The target is the Knr4/Smi1-like domain-containing protein from Bacillales, shown here as a sequence that may be one domain of it: MKDVIGLIHTRKIGVDESDIKATENKLDAVFPEQYKELFKLINNAEIGEWTLYPIKDHRNSRKTWDDVVRQNNEVREEDMSKDLISIGEDGSGDKLCFKVNNGRMENEIYIWYHEDVELEEYALNLKEFIILISEEEAEDDFEDE
The starting design is a 63-residue minibinder: GKFDYKLFKKAKRPLRRKYYRKAKRRKRGLSEEEQEEVEEEVEREFERAALLLLLAFIRAANQ
The structures, and the judgments of stronger or weaker binding drawn from them, were all computed from predicted complexes, not measured.

Step 1 made the edits K18Q and R21E in the binder's first helix, with the starting design as the parent, meaning the best design so far. K18 had packed on the target's D140 and formed a salt bridge with its E143. R21 had packed on G48, E49, E136 and E137 and paired with the acids E49, E136 and D140. Summed up in a word, the double edit was predicted to be worse, by a large margin, and the parent was kept. The model gave no placement of the variant reliable enough to read new contacts from. A likely reason is charge: Q18 is neutral, and E21 would put a negative side chain among the target's acids.

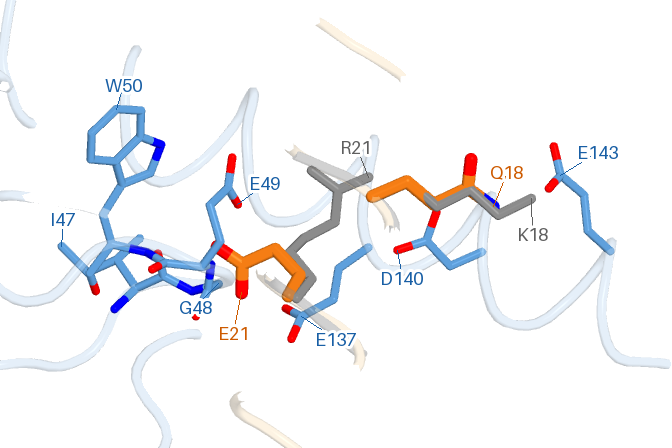
Close-up of K18Q and R21E laid onto the earlier design's pose, with the old side chains gray, the new ones orange and the target's residues, among them E49, D140 and E143, blue. Here and below, any dashes link polar atoms that lie close in one sampled model; the discussion ignores those that don't recur across predictions.

Step 2 made the edits R17D, in helix 1, and R28K, in the loop that follows it. R17 had packed on the target's E49 and formed salt bridges with E49 and E136, while R28 had packed on H9 and paired with E46. The binder bearing both edits was computed to engage the target far less tightly than the parent did, so the parent stood. No trustworthy contacts could be read for either new residue. R28K keeps its positive charge, whereas R17D reverses one beside two acids, so repulsion at position 17 is the more plausible cause, though the pair was not separated.

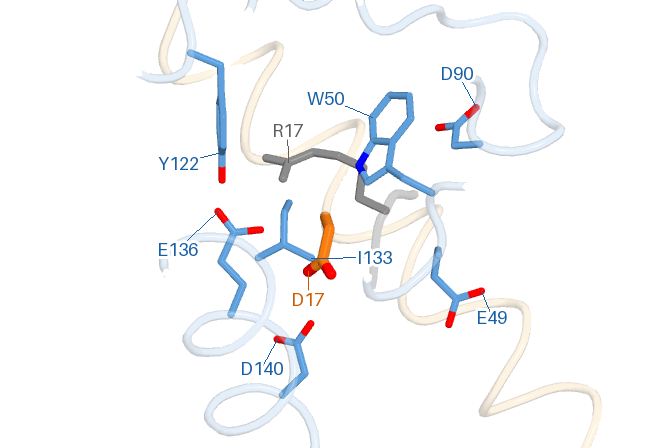
Close-up of R17D, with the target's E49, Y122 and E136 among the residues drawn.

Step 3 made the edits R13H and R21L, both in helix 1. R13 had packed on the target's Y113 and formed salt bridges with D116 and E118; R21 had held its cluster of E49, E136 and D140. Binding was evaluated computationally for the pair, which was predicted to hurt it badly, and the parent was retained. The new side chains had no dependable position. Leucine carries no charge and histidine is mostly neutral near physiological pH, so the likely loss is of pairing with the target's acids.

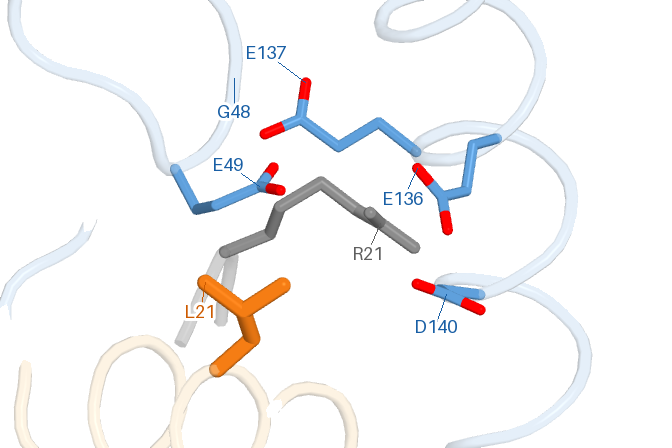
Close-up of R21L, with the target's E49, E136, E137 and D140 among the residues drawn.

Step 4 made the edits R21Q and R25G. R21 had the packing and salt bridges already described, while R25, one turn further along helix 1, had only marginal contact with the target's E137, D140, D141 and D144. Bearing these two substitutions, the binder was predicted to bind the target much less strongly, and the parent did not change. Again the model was too unsure for contacts to be assigned. Glutamine is polar but uncharged, which suggests that polarity alone may not replace the arginine's charge; the removal of R25's side chain may also have contributed.

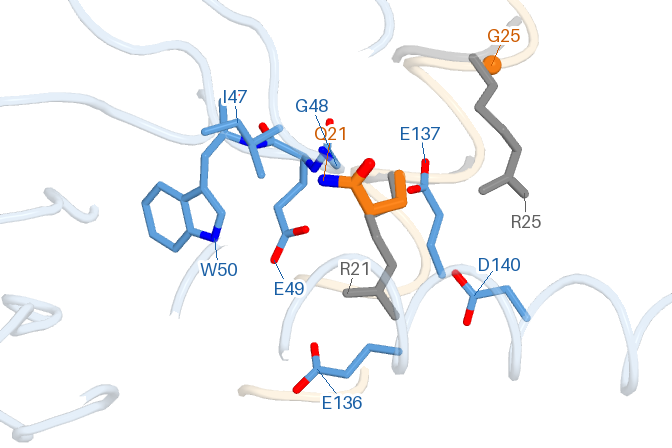
Close-up of R21Q and R25G laid onto the earlier design's pose, with the target's E49, E136 and D140 among the residues drawn.

Step 5 made the edits K18F and R21H. K18 had packed on the target's D140 and paired with E143, and R21 had paired with E49, E136 and D140. With both edits introduced, binding to the target was expected to weaken greatly, so the parent was carried on. No firm contacts emerged for F18 or H21. Both edits put an aromatic ring where a cationic chain had faced acids, and the loss of charge probably mattered more than any gain in packing.

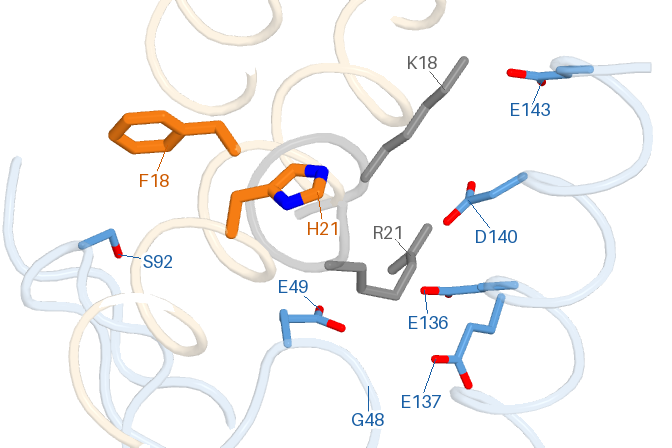
Close-up of K18F and R21H laid onto the earlier design's pose, with the target's E49, E136, D140 and E143 among the residues drawn.

Step 6 made the edits Y20F and K24R in helix 1. Y20 had packed on the target's G91 and S92. K24 had packed on E49, with hydrogen bonds to that residue's backbone and to T51. In a word, the pair was predicted to be worse, though not drastically so, and the parent was kept. This time the contacts were readable: F20 packed on E49, D90 and S92, while R24 packed on E46 and E49, paired with E46, and hydrogen-bonded to T51 and to the backbone of G48 and W50. Elsewhere, the binder's K22 gained a salt bridge with E145 and K18 lost its own with E143. The local contacts grew rather than shrank, so they do not explain the result.

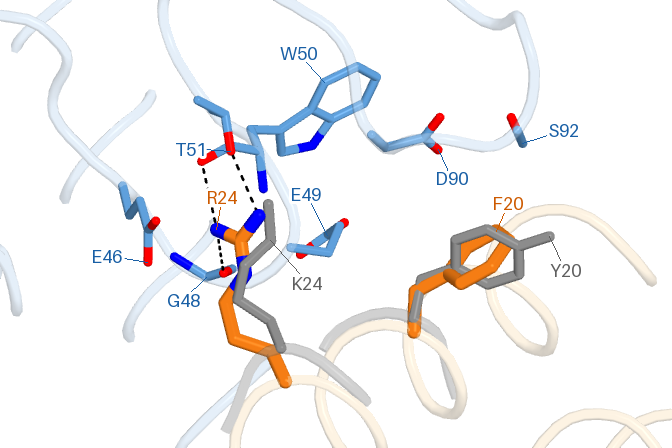
Close-up of Y20F and K24R, with the target's E46, E49, T51 and S92 among the residues drawn.

Step 7 made the edits R13T and Y20R. R13 had packed on the target's Y113 and paired with D116 and E118, and Y20 had packed on G91 and S92. The binder bearing both was predicted to engage the target far less tightly than the parent, which therefore remained. T13 still packed on Y113 but had no salt bridges, while R20 packed on E49 and hydrogen-bonded to the backbone of D90. The lost charge pairing at position 13 is a reasonable suspect, with the change at position 20 as a possible accomplice.

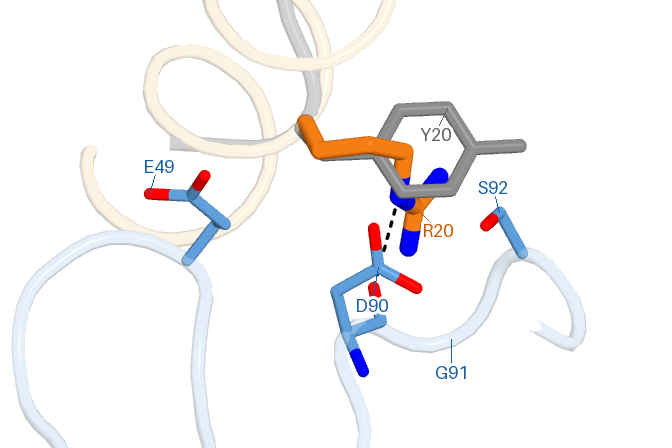
Close-up of Y20R, with the target's E49, D90, G91 and S92 drawn.

Step 8 made the edits R21F and R28K. R21 had sat among the target's E49, E136 and D140, and R28 had packed on H9 and paired with E46. Binding was evaluated by prediction for the pair, which was expected to hurt it severely; the parent was unchanged. Neither new residue could be placed with confidence. Since R28K preserves charge, the bulky, uncharged phenylalanine among acids is the likelier problem, but the two edits were not tested apart.

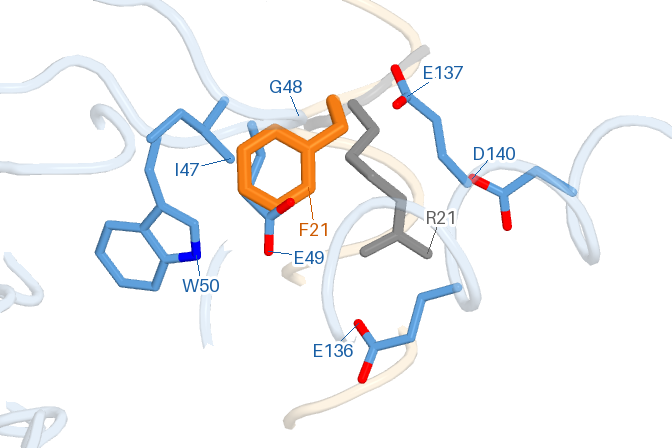
Close-up of R21F laid onto the earlier design's pose, with the target's E49, E136, E137 and D140 among the residues drawn.

Step 9 made the edits R16K and K27A, both in helix 1. R16 had formed a salt bridge with the target's E115, and K27 had no steady contact with the target. Bearing these substitutions, the binder was predicted to bind the target more strongly, and it became the new parent. K16 now paired with D90 and D94 and both packed on and hydrogen-bonded to S92; A27 still touched nothing steadily. The shorter lysine may suit this acidic loop, though K27A could have contributed in ways the contacts do not show.

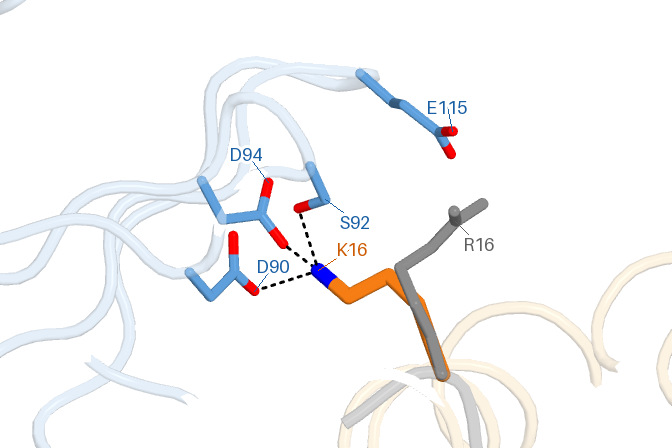
Close-up of R16K, with the target's D90, S92, D94 and E115 drawn.

Step 10 made the edits K16T and R21S in the new parent. K16 had its contacts with the target's D90, S92 and D94, and R21 those with E49, E136 and D140. With both edits introduced, binding was expected to weaken greatly, and the parent was kept. No reliable contacts could be read. Both replacements are small and uncharged, so the probable cost was pairing with two groups of acids at once.

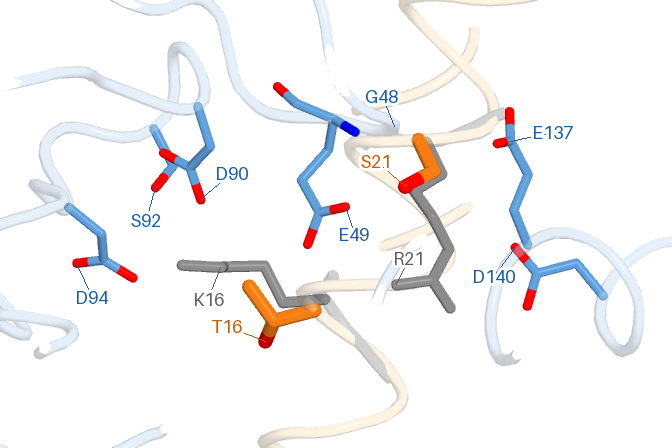
Close-up of K16T and R21S laid onto the earlier design's pose, with the target's E49, S92, D94 and D140 among the residues drawn.

Step 11 made the edits K16R and R17H. K16 had its contacts with the target's D90, S92 and D94; R17 had packed on E49 and Y122, paired with E49 and E136, and hydrogen-bonded to Y122. In a word, the pair was predicted to be far worse, leaving the parent in place. The model settled on no clear arrangement for either residue. Arginine at position 16 had been tolerated in the starting design, so the weaker charge of histidine at position 17 is the likelier fault, without being proven.

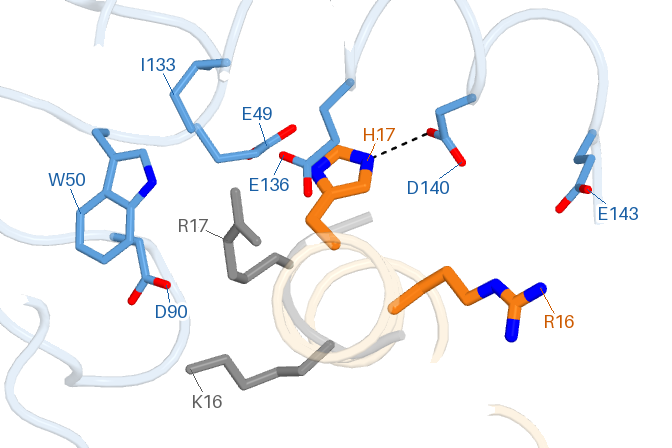
Close-up of K16R and R17H, with the target's E49, D90 and E136 among the residues drawn.

Step 12 made the edits K12R and R25K. K12 had only grazed the target's E115, while R25 had paired with D141. The binder bearing both was predicted to engage the target about as tightly as the parent, which was retained. R12 formed a salt bridge with E115, and K25 kept the one with D141. Elsewhere, K16 exchanged its salt bridge with D90 for one with E115, and R17 lost its pairing with E49 and its packing on Y122. Both edits conserved positive charge, which probably explains the small effect.

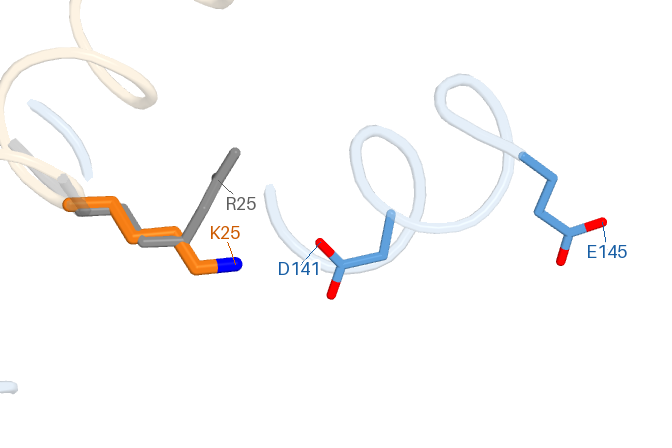
Close-up of R25K, with the target's D141 and E145 drawn.

Step 13 made the edits R13E and Y20N. R13 had packed on the target's Y113 and paired with D116 and E118, and Y20 had packed on G91 and S92. Binding was evaluated computationally for the pair, which was predicted to hurt it badly, so the parent stayed. No new contacts could be trusted. E13 would face two acids with a charge of the same sign, a likely source of repulsion, while N20 also gives up an aromatic ring.

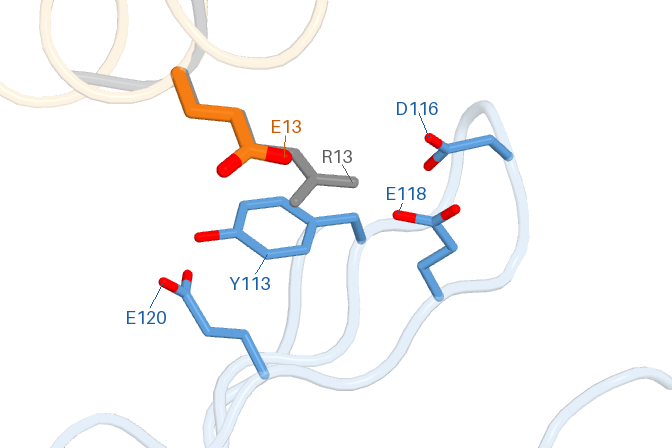
Close-up of R13E laid onto the earlier design's pose, with the target's Y113, D116 and E118 among the residues drawn.

Step 14 made the edits R13V and R17I. R13 had its contacts with the target's Y113, D116 and E118, and R17 those with E49, Y122 and E136. Bearing both substitutions, the binder was predicted to bind the target far less strongly, and the parent was kept. Neither side chain had a confident position. Both new residues are hydrophobic and cannot form the salt bridges that the arginines had made, which probably accounts for the drop.

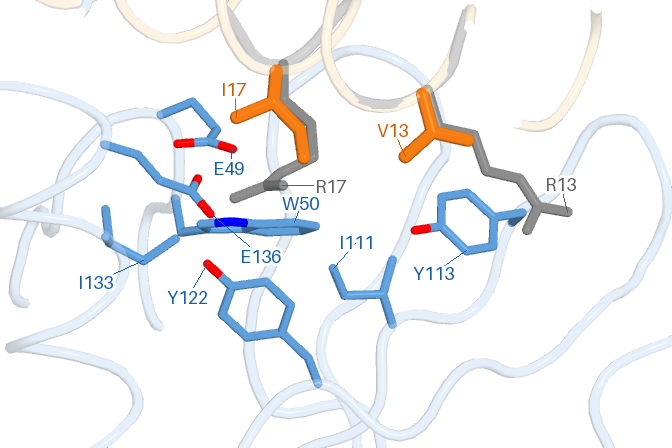
Close-up of R13V and R17I laid onto the earlier design's pose, with the target's Y113, Y122 and E136 among the residues drawn.

Step 15 made the edits R13F and R17V at the same two positions, where the arginines had paired with the target's D116 and E118 and with its E49 and E136. With these edits introduced, binding was expected to weaken greatly, and the parent held. The contacts were once more too uncertain to describe. F13 could in principle stack against Y113, but an aromatic ring offers no charge to the neighboring acids, and V17 has none either.

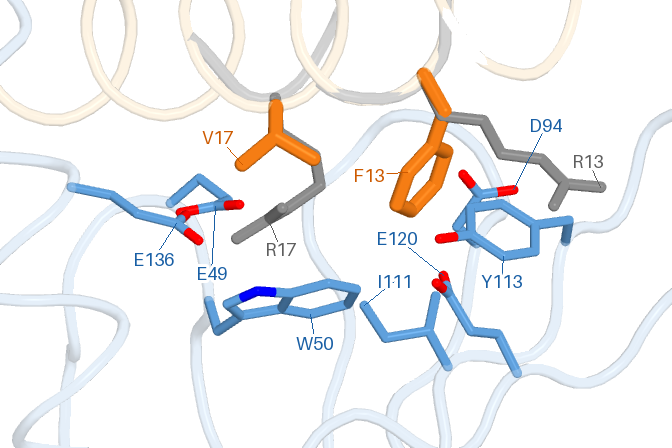
Close-up of R13F and R17V laid onto the earlier design's pose, with the target's E49, Y113 and E136 among the residues drawn.

Step 16 made the edits P14K and Y19I, both in helix 1 at positions without steady contact with the target. In a word, the pair was predicted to be better, and this variant became the new parent. K14 and I19 still made no steady contact, while K9 lost its packing on D116 and K16 its salt bridge with D90. The contacts therefore do not explain the gain. One possibility is that removing a proline, which fits poorly inside a helix, steadied the helix that carries the interface.

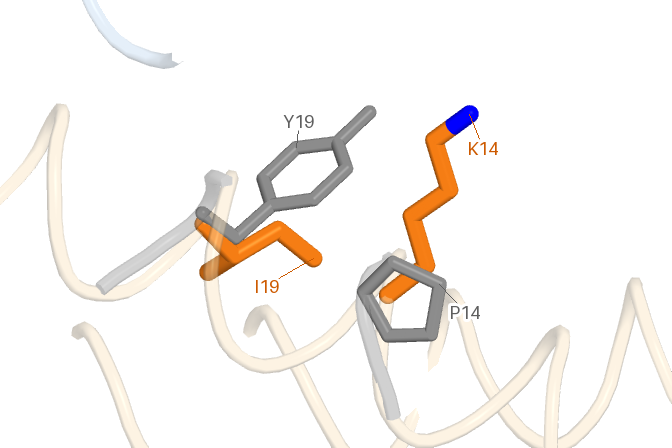
Close-up of P14K and Y19I, with no target residue close enough to be drawn.

Step 17 made the edits K12R, in helix 1, and E32R, in helix 2. K12 now formed a salt bridge with the target's E115, and E32 had no steady contact. The binder bearing both was predicted to engage the target about as tightly as the parent, which was kept. R12 held the same salt bridge and R32 touched nothing steadily, consistent with one cation standing in for another at position 12.

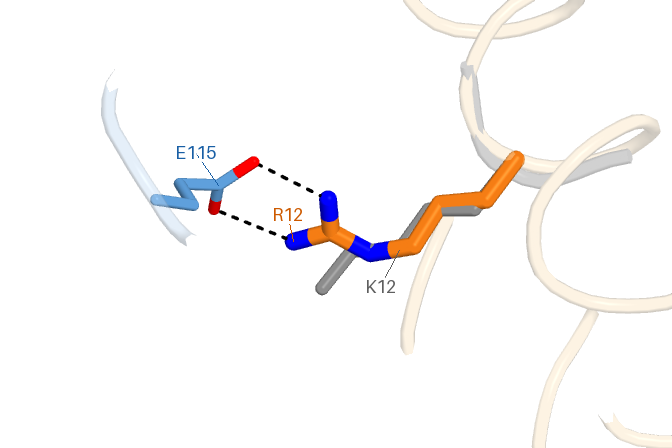
Close-up of K12R, with the target's E115 drawn.

The overall best was thus the variant from step 16, which carries R16K, K27A, P14K and Y19I and was predicted to bind far better than the starting design: GKFDYKLFKKAKRKLKRKIYRKAKRRARGLSEEEQEEVEEEVEREFERAALLLLLAFIRAANQ

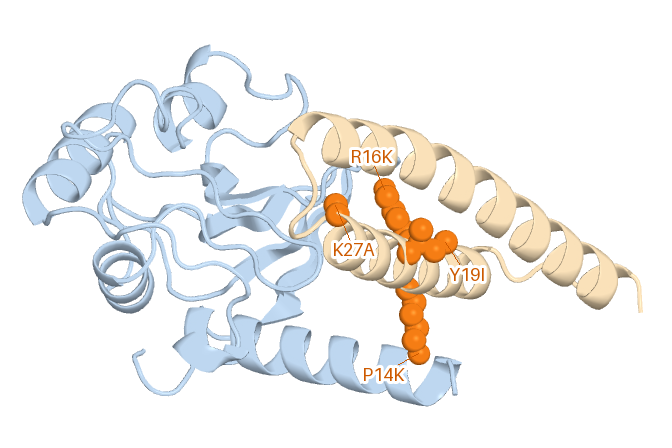
The whole final complex, with the target pale blue, the binder pale orange and the side chains that differ from the start shown as orange spheres.

The predictions favor a binder that presents a helix rich in positive charge to this strongly acidic target. Arginines 13, 17 and 21 appear to be its core. R13 serves the target's Y113, D116 and E118; R17 serves E49, E136 and Y122; R21 serves E49, E136 and D140. Every replacement tried at these three positions, whether acidic, neutral polar, hydrophobic or histidine, fell in a pair predicted to be far worse. Since each came with a second edit, the share of each position is unproven, and lysine was not tried at any of them.

Around that core, the exact cation seems to matter less at some positions. Lysine and arginine looked interchangeable at position 12, facing E115, and probably at 25, facing D141. Lysine at 16, near S92 and D94, came with a predicted gain, and threonine there with a large loss, each alongside another edit. K18 is best left cationic near D140 and E143, although its replacements were only seen together with changes to R21. Y20, packed on G91 and S92, and K24, near E49 and T51, are best left alone, since no pair that altered them was predicted to help. R28K keeps the charge facing E46, but both of its trials included a damaging-looking partner, so it remains unjudged.

What to avoid, above all, is an acidic side chain facing the target's acids, followed by an uncharged one in place of a core arginine. Positions that do not touch the target still deserve attention: P14K and Y19I together brought a predicted gain without any new contact, and a proline inside the binding helix is a sensible thing to question.